# Reading an antibody interface on a TOBE domain

An arginine on one strand of the target, a bacterial TOBE domain protein, lies against the light chain of an antibody Fv. The rest of the site spans neighboring strands, a helix and loops. All structures and outcomes here are computed, and no affinity has been measured.

Target sequence: MQTSARNQFEGTVKSIKNGAVNSEIIIELAGGKEIAAAITCESVAGLDLAVGKSVLAWVKAGSVLLATDADDYAFSARNQLSGTIRQIHRGTVNAVVELDADGLAVSAGITLHSAQALHLQVGQTATALFKASAVVLAVKK

Starting design: VH: EVQLVQSGAEVKKPGESLKISCKGSGYTFTSFNIGWVRQMPGKGLEWMGFIIPKDGYTNYAPSFQGQVTISADKSISTAYLQWSSLKASDTAMYYCARENLQTPQQILDSWGQGTLVTVSS VL: DIQMTQSPSSLSASVGDRVTITCRASQSISNYLAWYQQKPGKAPKLLIYAASTLQSGVPSRFSGSGSGTDFTLTISSLQPEDFATYYCQQLFNLPFTFGQGTKVEIK

Here is the predicted structure of the unmutated complex.
């Protein structure tokens, strides 16, 4: 399956915590990394999500924030993945940064101005941040 | 103060293997990338690729992908360029250079003296 | 890949001349351009980065200008030690390609 989202993660549902309107889904990826997703309770039922089920997770690169020197802060984003910048693909207005978080590839879409202002370079450490609500889940029918 | 010292000139035959070295000093080796540049006799500079010595990650220019191996041993502050089977067309001067990670751009701010590799029948 | 085209390929000039070398990128590279000088038998030396920022220790007779696709290296008054080959390099996107070089020779 192909989508416009640059980040695709394959994993297994590890836990489901149901709330009044939304459920938090923890997805275990290869290598033991986790992604948190927040989807409606209706979607949990509609996708027949259960612990052990295989899922695909997508996140748009534009929904991924990059932070440098982030150690002094706590973030509300449920997904926080620290790693090394492997590539920066600069366009005229935008840049896409490819991050390697201990084997997990994460793409962030930022402005060229922001990439310049943060002095981003390949080999630098950065943290990718994205909300659980920015994660789209799918299952094979 | 910052120095990149490369291994000496090599004369080889086609089909032989070769590993040349680039030793960095006067700076923290793992805080900078190392790039490699080829210059064929009488020709211009060609960017070959780089290595992040901190973890060994490499990126190659398309024309060099699969043709050479870039590696590093951070414990001795040394980067390597390696061929498993040399060709006569590999005859060139090979430079290593430090890629600065503390400026906005990955400039090649310090260069090794070069290693001349001659491959002839 | 971003192609870098230098003009001219070579030029002859006298000591004291103003020398201008151009470099054109096949797409916009903002100011992600460096200039290098290489003398025969020697490694290249960084002169200018970010299109116009002079590297420490480089004489002020060297200057760089441009943004986007068109860039210029200028030597305001050529000195005997400036007879060399000059290269531009884009640092915008991998692979970080060089121009083909411009040789500056004694007239």
């Amino acid at each position: 399956m192909q989508t416009s989202a640059r980040n695709q993660f394959e994993g297994t549902v590890k836990s489901i915590k149901n709330g009044a309107v939304n459920s938090e889904i923890i997805i275990e990826l290869a290598g033991g990394k986790e992604i948190a997703a927040a989807i409606t309770c209706e979607s949990v039922a509609g996708l027949d999500l259960a612990v052990g089920k295989s899922v695909l997770a997508w996140v748009k690169a534009g929904s991924v924030l990059l932070a440098t020197d982030a150690d002094d802060y706590a973030f509300s984003a449920r997904n926080q993945l620290s790693g090394t910048i492997r590539q920066i693909h600069r366009g005229t207005v935008n840049a896409v940064v490819e991050l390697d978080a201990d084997g997990l590839a994460v793409s962030a879409g930022i402005t060229l101005h922001s990439a310049q202002a943060l002095h981003l370079q390949v080999g630098q450490t950065a943290t990718a941040l994205f909300k659980a609500s920015a994660v789209v889940l799918a299952v094979k029918k | 103060e910052v120095q990149l010292v490369q291994s000496g000139a090599e004369v080889k035959k086609p089909g032989e293997s070769l590993k040349i070295s680039c030793k960095g000093s006067g700076y923290t080796f793992t805080s900078f990338n190392i790039g490699w540049v080829r210059q064929m006799p009488g020709k211009g500079l060609e960017w070959m690729g780089f290595i992040i010595p901190k973890d060994g990650y490499t990126n190659y220019a398309p024309s060099f992908q699969g043709q050479v191996t870039i590696s590093a041993d951070k414990s001795i502050s040394t980067a390597y360029l390696q061929w498993s089977s040399l060709k006569a067309s590999d005859t060139a001067m090979y430079y290593c250079a430090r890629e600065n990670l503390q400026t906005p751009q990955q400039i090649l701010d310090s260069w090794g003296q070069g290693t001349l590799v001659t491959v002839s029948s | 890949d971003i192609q870098m085209t230098q003009s001219p390929s070579s030029l002859s000039a006298s000591v004291g001349d103003r020398v201008t070398i151009t470099c054109r990128a096949s797409q916009s590279i903002s100011n992600y351009l460096a200039w290098y000088q290489q003398k025969p038998g020697k490694a290249p030396k960084l002169l200018i980065y970010a299109a116009s920022t002079l590297q420490s220790g480089v004489p002020s007779r060297f200057s760089g200008s441009g943004s986007g696709t068109d860039f210029t290296l200028t030597i305001s008054s050529l000195q005997p030690e400036d007879f060399a080959t000059y290269y531009c390099q884009q640092l915008f996107n991998l692979p970080f390609t060089f121009g083909q070089g411009t040789k500056v020779e004694i007239k």

HC and LC mark the antibody's heavy and light chains, numbered sequentially along each. Each round tests a mutation on the incumbent, the best design so far.

## Round 1

Problem: LC L94, in CDR-L3, has no stable contact with the target. What does L94R do?

Solution: Predicted affinity rises, and the mutant becomes the incumbent. LC R94 rests against target V122. A longer side chain with a polar tip may suit this position better than leucine.

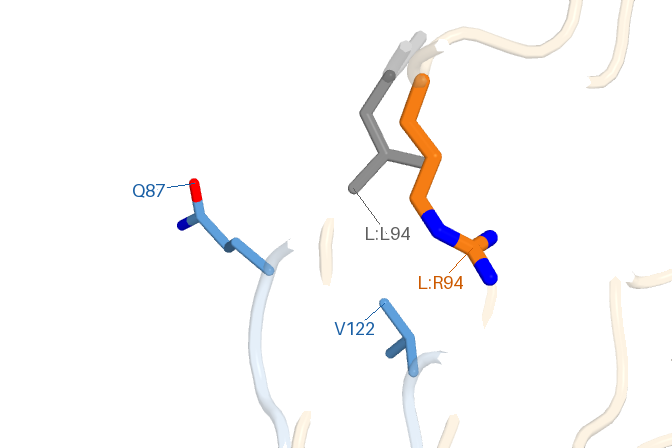
LC L94R near target Q87 and V122, with the old side chain gray, the new one orange and target residues blue. These views use one predicted model apiece and draw its polar contacts as dashes; a bond that most other predictions lack is treated as absent in the text.

## Round 2

Problem: LC F92, in CDR-L3, lies against target R90, G91 and L112, and its backbone hydrogen-bonds to R90. How does F92T fare?

Solution: It underperforms badly in silico and is dropped. No reliable bound arrangement emerges. Threonine is probably too small and polar to replace a ring covering leucine and arginine.

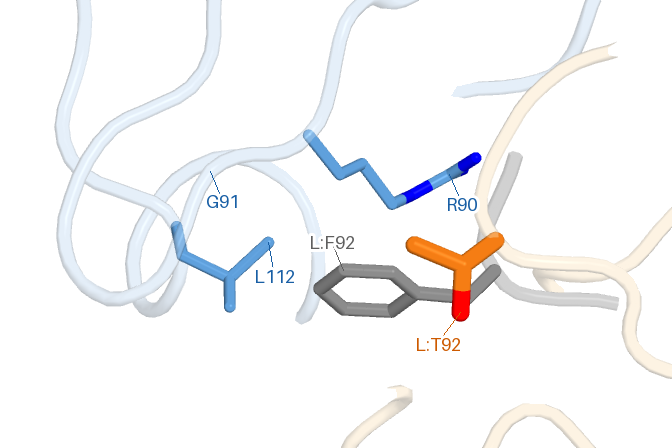
LC F92T with target R90, G91 and L112.

## Round 3

Problem: LC S30, in CDR-L1, hydrogen-bonds to Q116 on the target's helix. What follows from S30N?

Solution: Predicted affinity holds steady, so serine stays. Asparagine also bonds to Q116, suggesting that either small polar group serves.

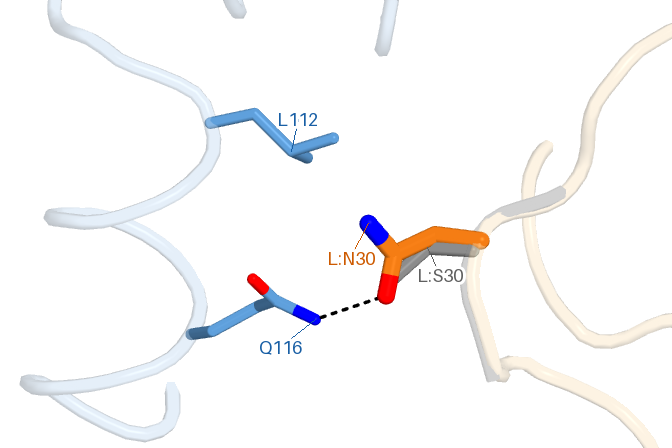
LC S30N with target L112 and Q116.

## Round 4

Problem: HC L101, in CDR-H3, only grazes the target loop at Q121 and V122, along with G123. Does L101I matter?

Solution: The prediction is essentially level, and the incumbent stands. Isoleucine brushes the same residues, so side-chain branching seems unimportant at such a loose contact.

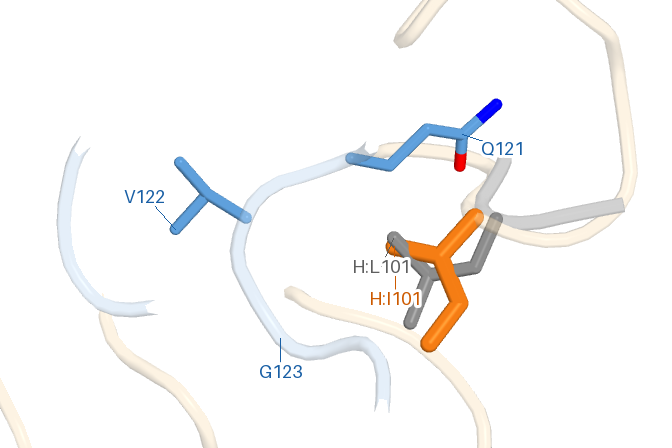
HC L101I with target Q121, V122 and G123.

## Round 5

Problem: LC F92 covers target R90, G91 and L112. What happens with the amide of F92N?

Solution: The mutation is predicted to impair binding severely and is discarded. The complex cannot be modelled with confidence. Like threonine, asparagine lacks the broad nonpolar face this patch appears to need.

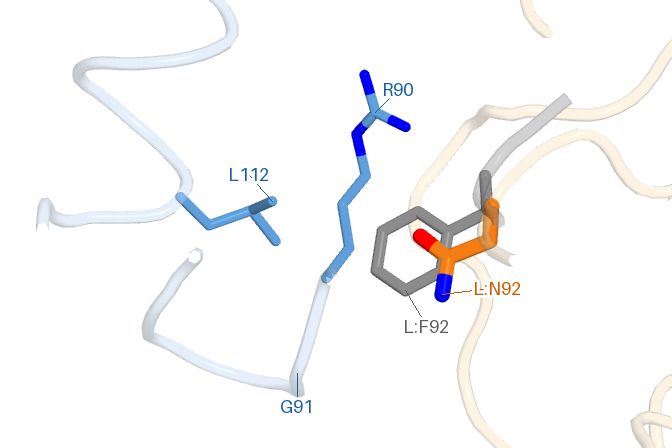
LC F92N with target R90, G91 and L112.

## Round 6

Problem: HC L101 sits lightly against target Q121, V122 and G123. How does the larger L101F compare?

Solution: It comes out about even in the prediction, and leucine is kept. The ring settles onto target G123, yet the closer contact brings no evident benefit. The position seems to tolerate various hydrophobic shapes.

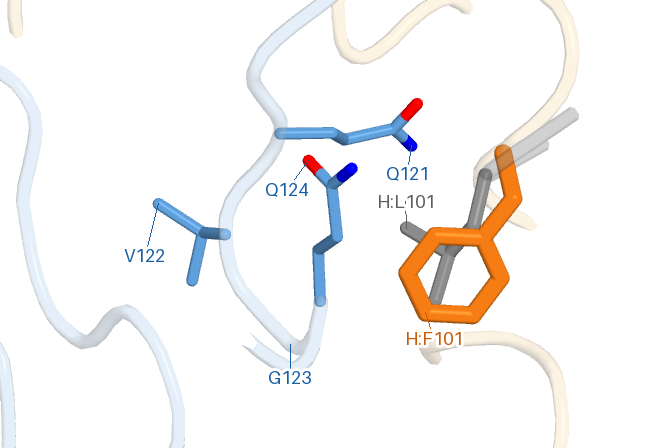
HC L101F with target Q121 through Q124.

## Round 7

Problem: HC T103, in CDR-H3, hydrogen-bonds through its backbone to target Q121. What is the effect of T103L?

Solution: Predicted binding is much the same, leaving the incumbent in place. Leucine keeps the bond, which belongs to the main chain and so needs no threonine hydroxyl.

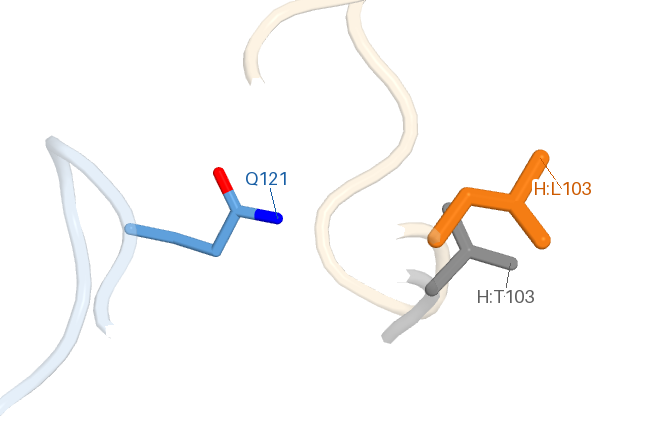
HC T103L with target Q121.

## Round 8

Problem: HC F50, in CDR-H2, presses against target V122. Where does F50V leave the design?

Solution: The two designs roughly tie in silico, and phenylalanine remains. Valine makes no lasting target contact, which implies that this ring contributes little.

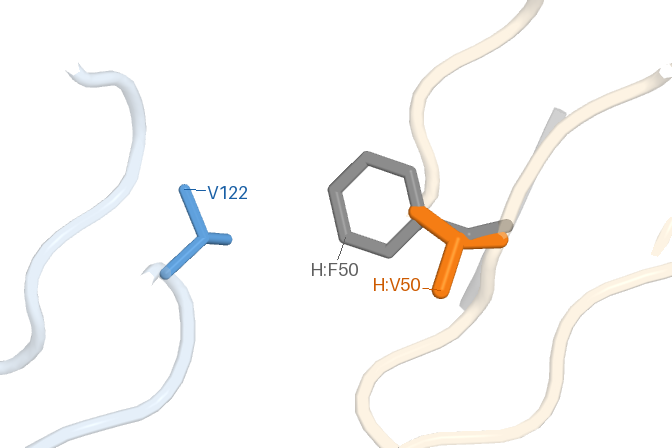
HC F50V with target V122.

## Round 9

Problem: HC I52, in CDR-H2, rests on target G123. What does the smaller, more polar I52T do?

Solution: Predicted affinity falls sharply, and the mutation is rejected. No dependable placement on the target is found. Glycine leaves the target backbone exposed, and isoleucine may cover it more snugly than threonine can.

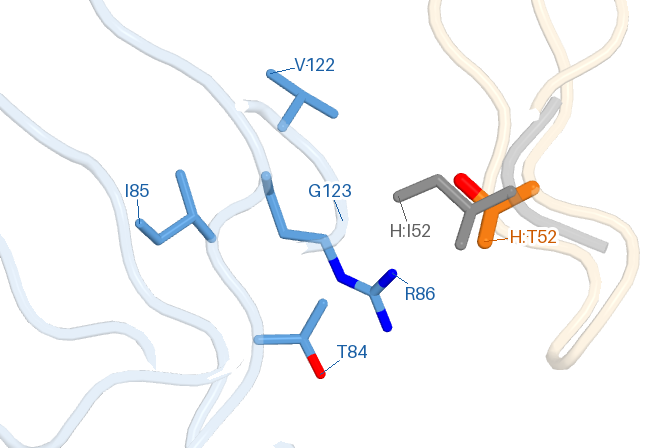
HC I52T with target T84, I85, R86, V122 and G123.

## Round 10

Problem: HC D55, in CDR-H2, forms a salt bridge with target R86. How does D55G turn out?

Solution: It comes out far behind in the prediction, so aspartate stays. The modelled binding position becomes uncertain. Losing the charge pair is the likely cause, though glycine may also loosen the antibody loop.

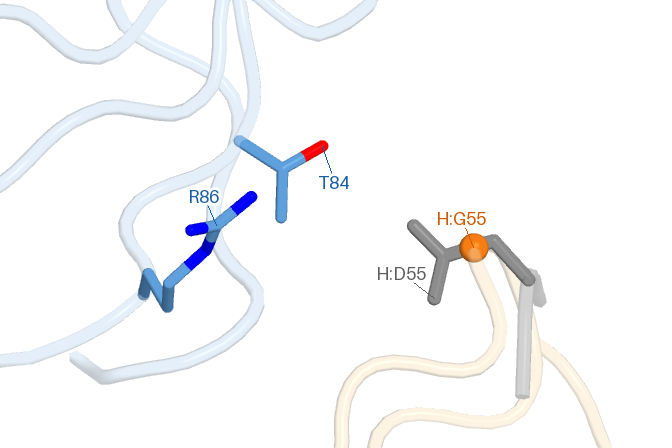
HC D55G with target T84 and R86.

## Round 11

Problem: LC F92 contacts target R90, G91 and L112. What about F92Q, a longer amide than asparagine?

Solution: It is predicted to diminish binding, though less drastically than threonine or asparagine, and is not kept. LC Q92 hydrogen-bonds to the backbone of target R90, but the ring's packing is gone.

LC S30 and Y32 also lose target Q116, and LC N93 loses its bond to the R90 backbone. Meanwhile HC K54 gains a bond to the target's G123 backbone, and HC L101 packs against and bonds to target Q121. These gains apparently cannot offset the loosened light-chain contacts.

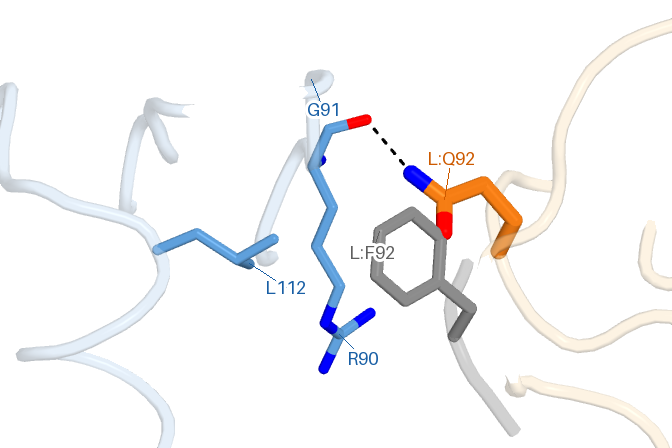
LC F92Q with target R90, G91 and L112.

## Round 12

Problem: LC R94 leans on target V122. What comes of removing its charge with R94Q?

Solution: Predicted affinity hardly moves, and arginine is retained. Glutamine only skims V122, so neither the charge nor close packing seems essential. The contacts therefore do not fully explain the gain in round 1.

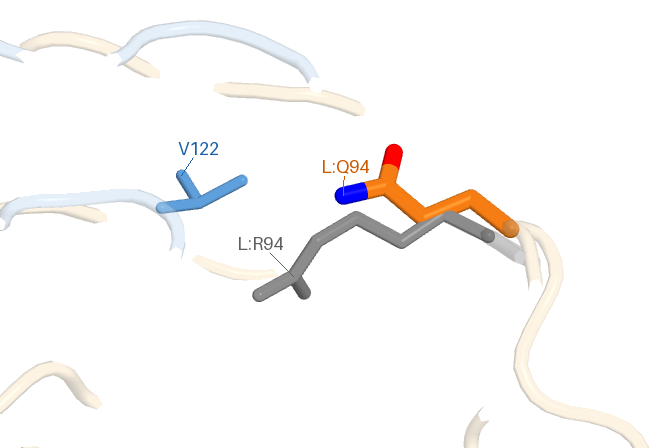
LC R94Q with target V122.

## Round 13

Problem: HC I107, in CDR-H3, has no persistent target contact. Does I107V change anything?

Solution: The mutant performs about equally in silico and is not adopted. Valine also stays clear of the target. HC L101 now packs against target Q121, without apparent benefit.

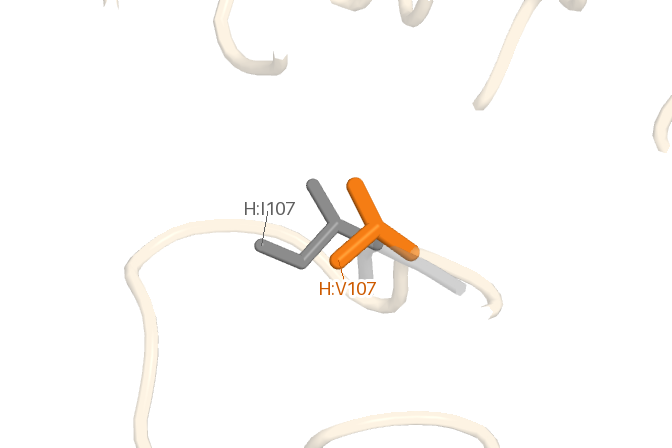
HC I107V, with no target residue close enough to be drawn.

## Round 14

Problem: HC Q106, in CDR-H3, lies against target Q121 and V122 and hydrogen-bonds to the V122 backbone. What does the shorter Q106T do?

Solution: It is predicted to boost binding greatly and becomes the incumbent. HC T106 gives up the V122 contacts and hydrogen-bonds to target Q121 through both backbone and side chain. The backbone of HC L101 also bonds to Q121. The compact threonine may let CDR-H3 settle closer to this loop while offering a well-placed hydroxyl.

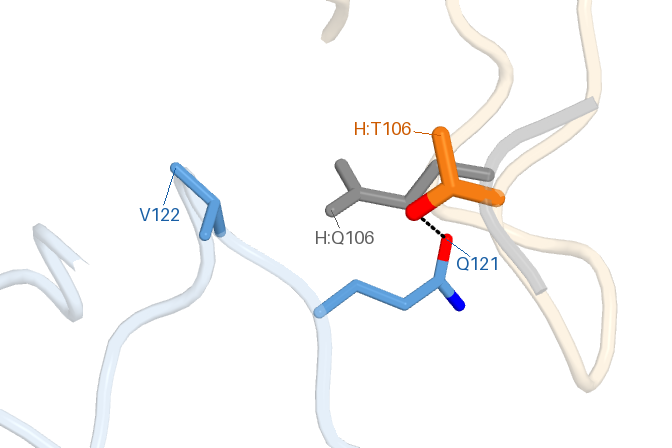
HC Q106T with target Q121 and V122.

## The resulting design

The best design carries LC L94R and HC Q106T. It far outperforms the start in silico, although its predicted interface is only moderately confident.

Final design: VH: EVQLVQSGAEVKKPGESLKISCKGSGYTFTSFNIGWVRQMPGKGLEWMGFIIPKDGYTNYAPSFQGQVTISADKSISTAYLQWSSLKASDTAMYYCARENLQTPQTILDSWGQGTLVTVSS VL: DIQMTQSPSSLSASVGDRVTITCRASQSISNYLAWYQQKPGKAPKLLIYAASTLQSGVPSRFSGSGSGTDFTLTISSLQPEDFATYYCQQLFNRPFTFGQGTKVEIK

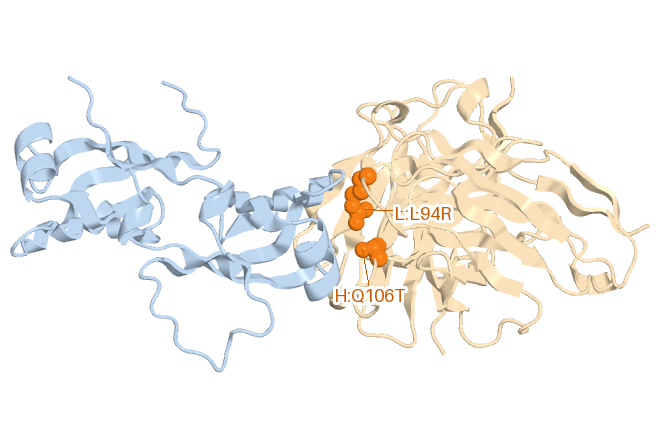
The whole final complex, with the target pale blue, the binder pale orange and side chains that differ from the start as orange spheres.

## What this target wants

The predictions favor an aromatic ring at LC 92 against target R90 and L112, a hydrophobic side chain at HC 52 over target G123, and an acid at HC 55 facing target R86. At HC 106 they favor threonine, whose small polar side chain joins the CDR-H3 backbone in bonding to target Q121. At LC 94, arginine is preferred to leucine, and glutamine does about as well.

The substitutions tried at LC 30 and HC 50, 101, 103 and 107 make little predicted difference. The changes to avoid are polar replacements for LC F92 or HC I52 and removal of the acid at HC D55.